A lone cysteine, set in a loop between two nearby prolines, marks the site on this target, a metal-sulfur cluster assembly factor from the DPANN group of archaea. The site also takes in a helix and a neighbouring strand, and an 83-residue minibinder was modelled against it. All structures and binding effects described here were computed, and only experiments could confirm them.

Target sequence: MISKENVIEALKQVFDPEIPVNVWDLGLIYDIQIREKDTVFLKMTMTSPACPFAGAIFANVEAKVKEITGAKKVEIEPTFDPPWNPETRMTPEGKAQMEMIR

Starting binder sequence: SRAARREALIREVQYYFKYLLAIIPKRYREARRALEEALEVAKRSRDLRRAIRIVRENIDRIPPEYREAVRAQLDEYEREIDQ

The two are predicted to dock like this:
């Protein structure tokens, strides 16, 4: 029942508070796995290691993914390995949004 | 509600500690051990004050460049518990 499409849809609804682009288009999601039909696992980074909002953003991701997909459990593994690279990680939409912000 | 807000805060603190474990280099063994203990306290007992105290008492063991930001965030979480 849980689809990767719906996980991505949920991720697109969560925004970085300092860069108003959603976490999917920023390229913050390094891995998505659906486990045991009811659990979503995410490997996720932040734009910098000093982000004061990291706890809140991860908690919001968990809540939104549960809401949209109906997952019983969401597990997020924070990582900064490799470090986030804006030149290689953003989707085309994310890059377009960043250029409009200037 | 107060109960829903407390539940959200517990989850936020847990993720903040997991994030610190992701950014603090592995050579900082004592700091990482304290963070793992604090995370377990937040998960098992849901005692946020105790979890925060563990990290605060070990603040001098984390990399110097993170200490001010971590202390400020712990202060904010403690204020939120009291609300």
């Amino acid at each position: 029942m849980i689809s990767k499409e719906n996980v991505i849809e949920a991720l697109k609804q969560v925004f970085d508070p300092e860069i108003p682009v959603n976490v999917w288009d920023l390229g913050l999601i390094y891995d998505i796995q659906i486990r045991e039909k009811d659990t979503v696992f995410l490997k996720m980074t932040m734009t910098s290691p000093a982000c004061p909002f990291a706890g809140a953003i991860f908690a919001n991701v968990e809540a939104k993914v549960k809401e949209i997909t109906g997952a019983k459990k969401v597990e997020i593994e924070p990582t900064f390995d490799p470090p986030w690279n804006p030149e290689t990680r953003m989707t085309p939409e994310g890059k377009a949004q960043m250029e409009m912000i200037r | 509600s107060r109960a829903a807000r407390r539940e959200a805060l517990i989850r936020e603190v847990q993720y903040y500690f997991k994030y610190l474990l992701a950014i603090i280099p592995k050579r900082y063994r004592e700091a990482r051990r304290a963070l793992e203990e604090a995370l377990e306290v937040a998960k098992r007992s849901r005692d946020l004050r105790r979890a925060i105290r563990i990290v605060r008492e070990n603040i001098d063991r984390i990399p110097p460049e993170y200490r001010e930001a971590v202390r400020a965030q712990l202060d904010e979480y403690e204020r939120e518990i009291d609300q």

The binder met the target with its first helix. Binder R11 formed a salt bridge with target E62, while E12, Y15, K18, Y19, A22 and I23 continued along the same face. Each variant was made from the best design so far, called the parent sequence, and compared with it.

The first substitution was Y15N. The binder's tyrosine had packed against target F58, A59, E62 and I76 and hydrogen-bonded to E62. The predicted effect was strongly negative. No reliable binding pose emerged, probably because asparagine is too short and polar to cover the surface that the ring had covered.

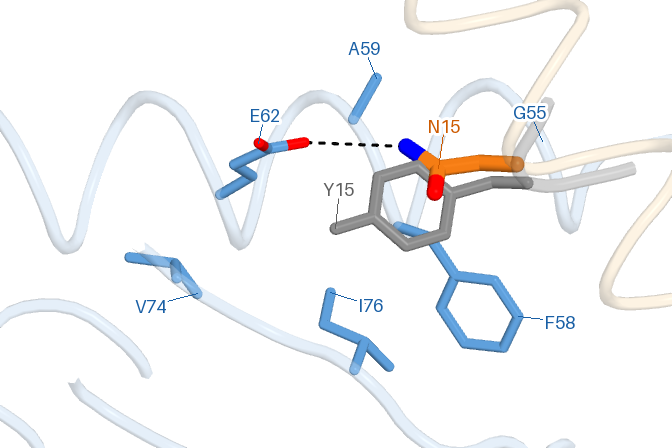
Y15N near target F58, A59, E62 and I76, with the old side chain in gray, the new one in orange and target residues in blue. Each close-up shows one of several predicted models, with close polar atoms joined by dashes; the discussion ignores those that don't recur across predictions.

Y15R replaced the same ring, and its hydrogen bond to target E62, with a long cationic side chain. This variant ranked far lower, and its placement on the target was uncertain. Arginine could in principle pair with E62, but it would be a poor stand-in for an aromatic ring against target F58 and I76.

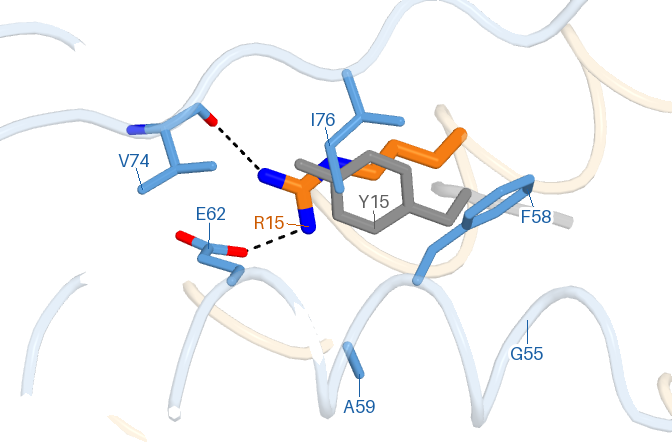
Y15R beside target F58, A59, E62 and I76.

One turn along, Y19P removed a tyrosine that touched target M46, P49, A54, F58 and P78 and hydrogen-bonded to the backbone of S48 and P49. It ranked far below the parent sequence. The complex could not be modelled with confidence. Proline probably did double damage, emptying a hydrophobic pocket and disrupting the backbone hydrogen bonds of the binder's helix.

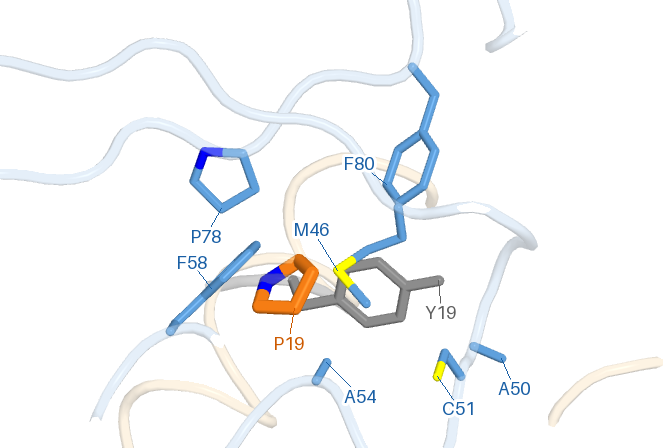
Y19P among target M46, A54, F58 and P78.

K18E reversed the charge of a lysine that lay against target P78 and hydrogen-bonded to the backbone of I76. The predicted effect was negative. Glutamate only grazed those two residues, although binder Y66 picked up a contact with target P49. A carboxylate cannot donate a hydrogen bond to a backbone carbonyl, and the shorter chain probably covered the proline less well.

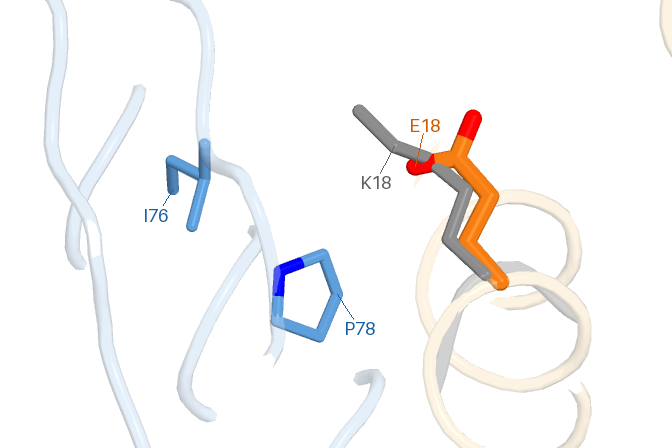
K18E next to target I76 and P78.

E12S shortened a glutamate that had rested on target G55 and A56. The variant ranked higher and became the parent sequence. Serine formed a hydrogen bond to the backbone of A56. Because glycine and alanine leave the target's helix backbone exposed, a small residue may fit here more comfortably than a long, charged one.

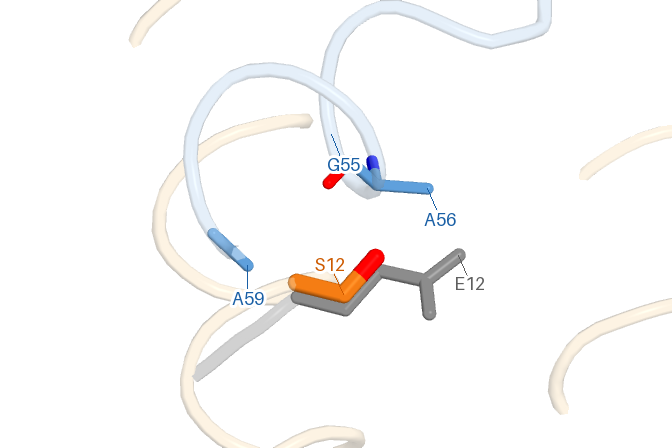
E12S facing target G55, A56 and A59.

Y15R was then tried with S12 in place, again removing the ring that lay on target F58, A59, E62 and I76. Its predicted effect was strongly negative here too. As before, there was no dependable pose, suggesting that the gain at position 12 could not make up for the tyrosine.

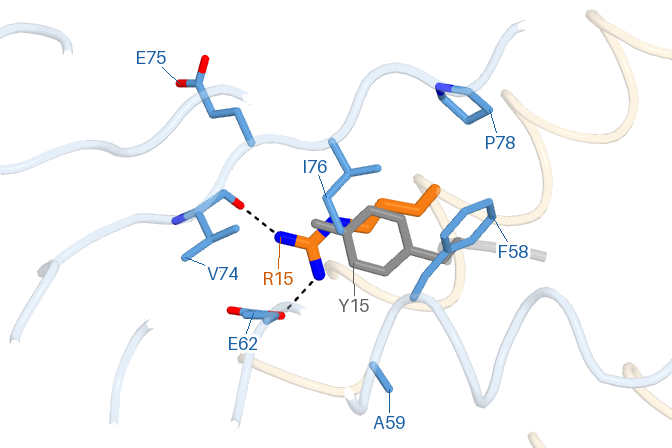
Y15R in the S12 background, near target F58, A59, E62 and I76.

Y19R put arginine in place of the binder tyrosine that nestled among target M46, P49, A54, F58 and P78. The ranking fell steeply, and no convincing complex was obtained. Arginine suits a helix well, so the likelier problem was a charge entering a largely nonpolar pocket.

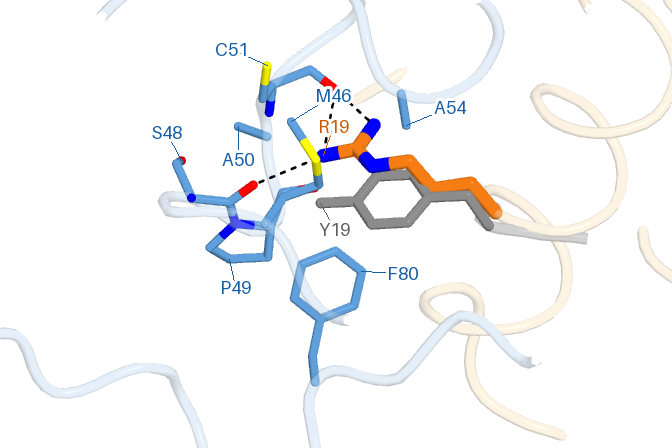
Y19R by target M46, S48, P49 and A54.

K18H exchanged the lysine that reached target P78 and the I76 backbone for a compact ring. It ranked lower than the parent sequence. Histidine still packed against P78, and binder Y15 gained a contact with target G55, but the hydrogen bond to I76 was gone. Both replacements at position 18 were shorter than lysine, so reach may have mattered.

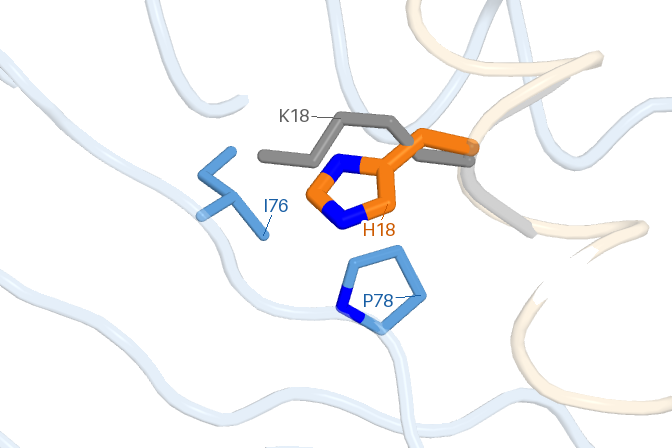
K18H alongside target I76 and P78.

A8F enlarged a binder alanine that had only brushed target A59. The predicted effect was positive, and F8 joined S12 in the parent sequence. The ring spread over target A56, A59 and N60, probably burying helix surface that alanine could not reach. Binder S12 lost its hydrogen bond to A56, a cost that the new packing apparently outweighed.

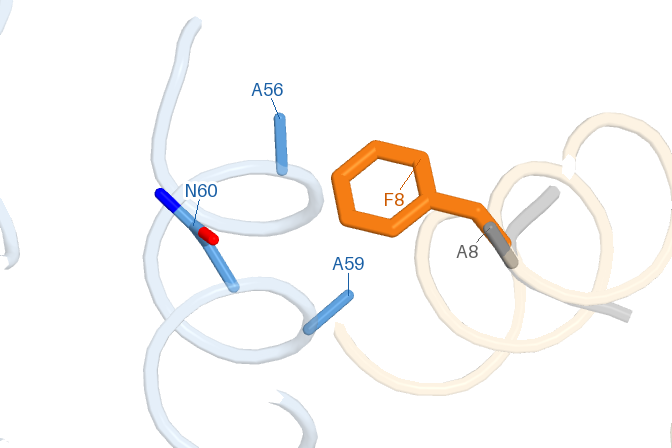
A8F over target A56, A59 and N60.

S12A removed the hydroxyl from a serine that now made only glancing contact with target G55, A56 and A59. The ranking was essentially unchanged, so serine stayed. Alanine touched the same residues just as lightly, suggesting that small size counted for more than the hydroxyl.

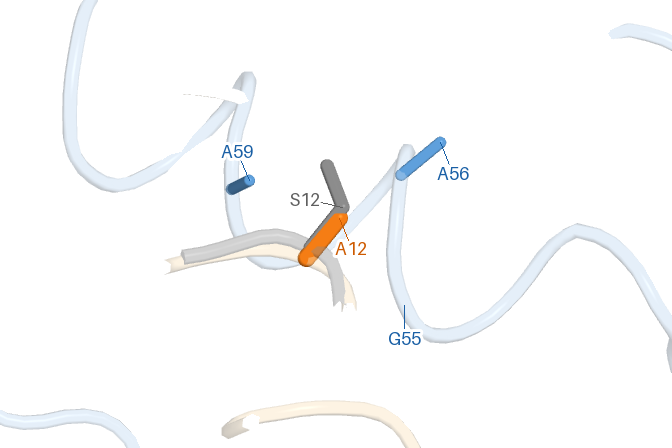
S12A opposite target G55, A56 and A59.

Y15K placed lysine where the tyrosine had packed on target F58, A59, E62 and I76. This variant ranked far lower. Lysine formed a salt bridge with E62 and touched G55 and F58, but left A59 and I76. Elsewhere, binder F8, K18 and I23 lost their contacts with target A56, P78 and P49, respectively, and binder R11 came close to the like-charged target K66. The tyrosine seems to have seated the whole helix in a way that one ion pair could not.

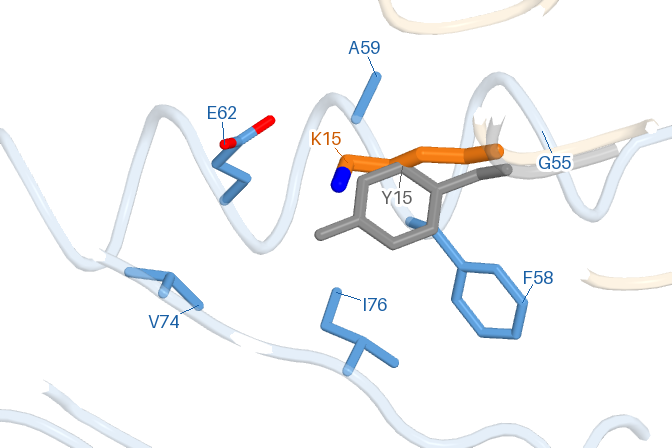
Y15K near target G55, F58, E62 and I76.

The next variant combined Y19F with K43E. In the parent sequence, binder Y19 touched target M46, P49, A54, F58 and F80 and hydrogen-bonded to the S48 and P49 backbone, whereas K43, on the binder's second helix, had no lasting target contact. Together they had a positive predicted effect, and both were carried forward.

Phenylalanine filled much the same pocket, touching P78 in place of F80, and E43 made no steady contact either. The tyrosine's hydrogen bonds disappeared, as did the one from binder K18 to target I76, so these were evidently dispensable in this variant. A wholly nonpolar ring may suit the pocket, but neither substitution was tested alone, and the gain cannot be assigned to one of them.

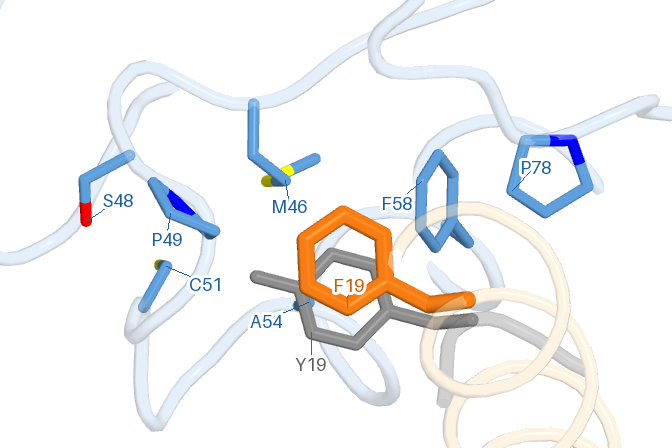
Y19F among target M46, P49, A54, F58 and P78.

F8W enlarged the ring lying across target A56, A59 and N60. The predicted effect was about neutral, and F8 was retained. Tryptophan packed on both alanines and hydrogen-bonded to N60, while binder S12 bonded to the backbone of target G55 and A56. These extra bonds brought no clear benefit, perhaps because exposed polar groups are already well satisfied by water.

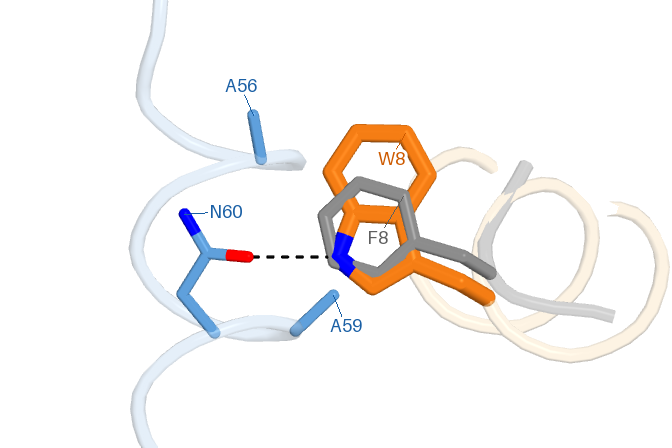
F8W above target A56, A59 and N60.

F8Q traded that same phenylalanine, with its cover of target A56, A59 and N60, for a flexible amide. The variant ranked lower. Glutamine hydrogen-bonded to N60, as tryptophan had, but packed only against A59. The comparison suggests that broad aromatic coverage mattered more here than the hydrogen bond.

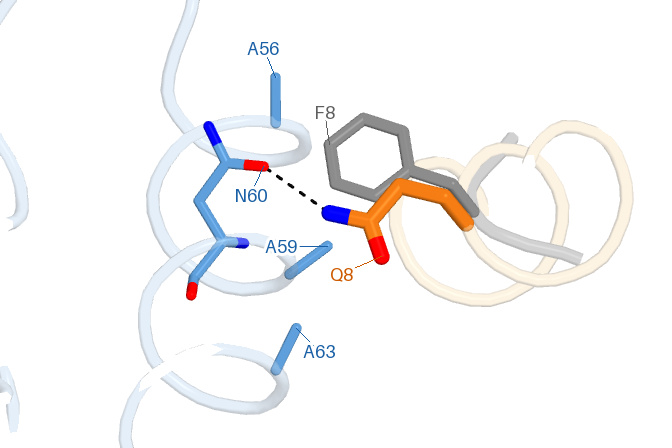
F8Q by target A56, A59 and N60.

S12A was revisited in the parent sequence carrying F19 and E43, where serine still only skimmed target G55, A56 and A59. The two ranked about equally, and the parent sequence was kept. Alanine settled against G55, consistent with either small residue being acceptable.

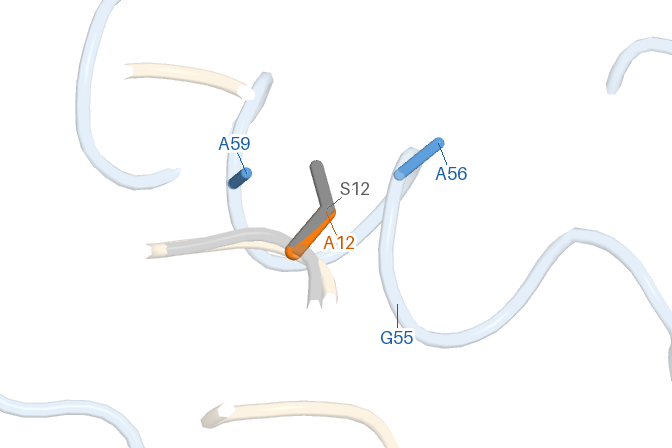
S12A in the F19 background, facing target G55, A56 and A59.

A22P altered the binder alanine that sat against target P78. The predicted effect was negative. Proline made only faint contact with target P78 and T79, and binder Y66 lost its packing on target P49. Lacking a backbone amide hydrogen, proline may have distorted this part of the helix.

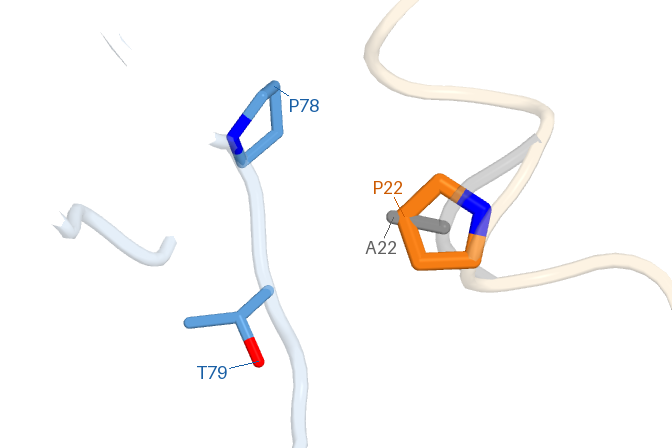
A22P next to target P78 and T79.

Another variant paired S12E with F19G. The serine had lightly touched target G55, A56 and A59, and the phenylalanine had packed among M46, P49, A54, F58 and P78. This pair ranked below the parent sequence. Glutamate lay on G55 and A56, while glycine scarcely reached P78 and F80. Binder A22 gained a contact with target F80, but binder F8 and Y66 lost theirs with target A56 and P49. The vacated pocket and the return of a long residue at position 12 could both have contributed.

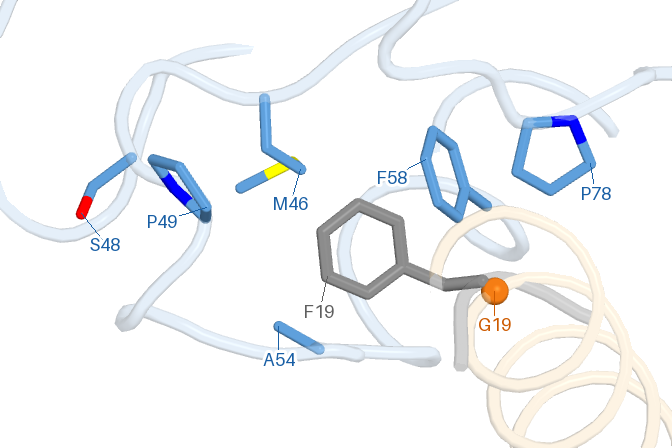
F19G amid target M46, P49, A54, F58 and P78.

S12K put a long, positive side chain in place of the serine that grazed target G55, A56 and A59. Its predicted effect was negative. Lysine packed on G55 and A56, and binder F8 lost its contact with A56, just as in the variant that restored glutamate. Long residues of either charge may therefore crowd this spot and compete with the neighbouring ring.

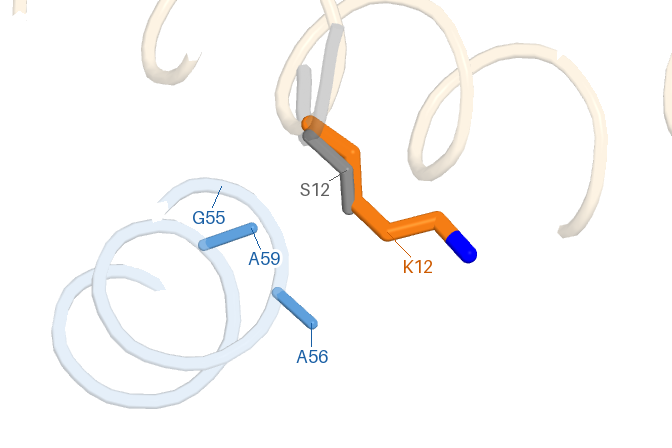
S12K against target G55, A56 and A59.

The best design overall carried A8F, E12S, Y19F and K43E. It ranked far higher than the starting binder, and its interface was predicted with confidence.

Final binder sequence: SRAARREFLIRSVQYYFKFLLAIIPKRYREARRALEEALEVAERSRDLRRAIRIVRENIDRIPPEYREAVRAQLDEYEREIDQ

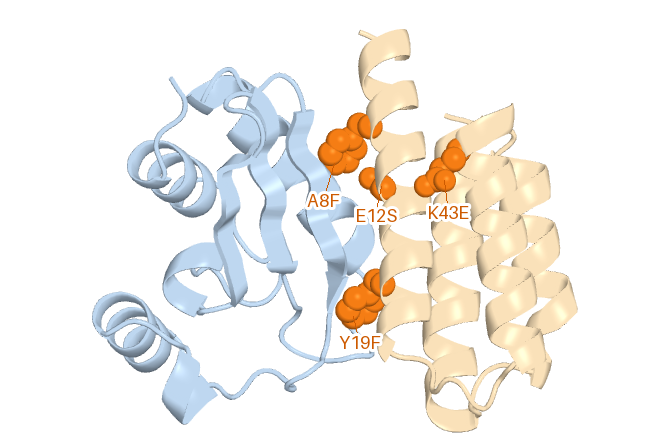
The final complex, with the target in pale blue, the binder in pale orange and side chains that differ from the start as orange spheres.

For this target, the predictions favor three aromatic residues along one face of the binder's helix. Position 15 did best as tyrosine, packing on target F58, A59 and I76 and hydrogen-bonding to E62. Position 19 called for a ring in the pocket formed by target M46, P49, A54, F58 and P78, with phenylalanine in the best design. Position 8 benefited from phenylalanine or tryptophan over target A56, A59 and N60.

Around these anchors, the models favor a small serine or alanine at position 12, and lysine at 18 and alanine at 22 against target P78. Binder R11 paired with target E62, and binder I23 and Y66 touched target P49, though none of the three was varied. The predictions argue against proline in the binding helix, long charged residues at position 12, and giving up an aromatic ring for a polar side chain, even one that gains a hydrogen bond or salt bridge.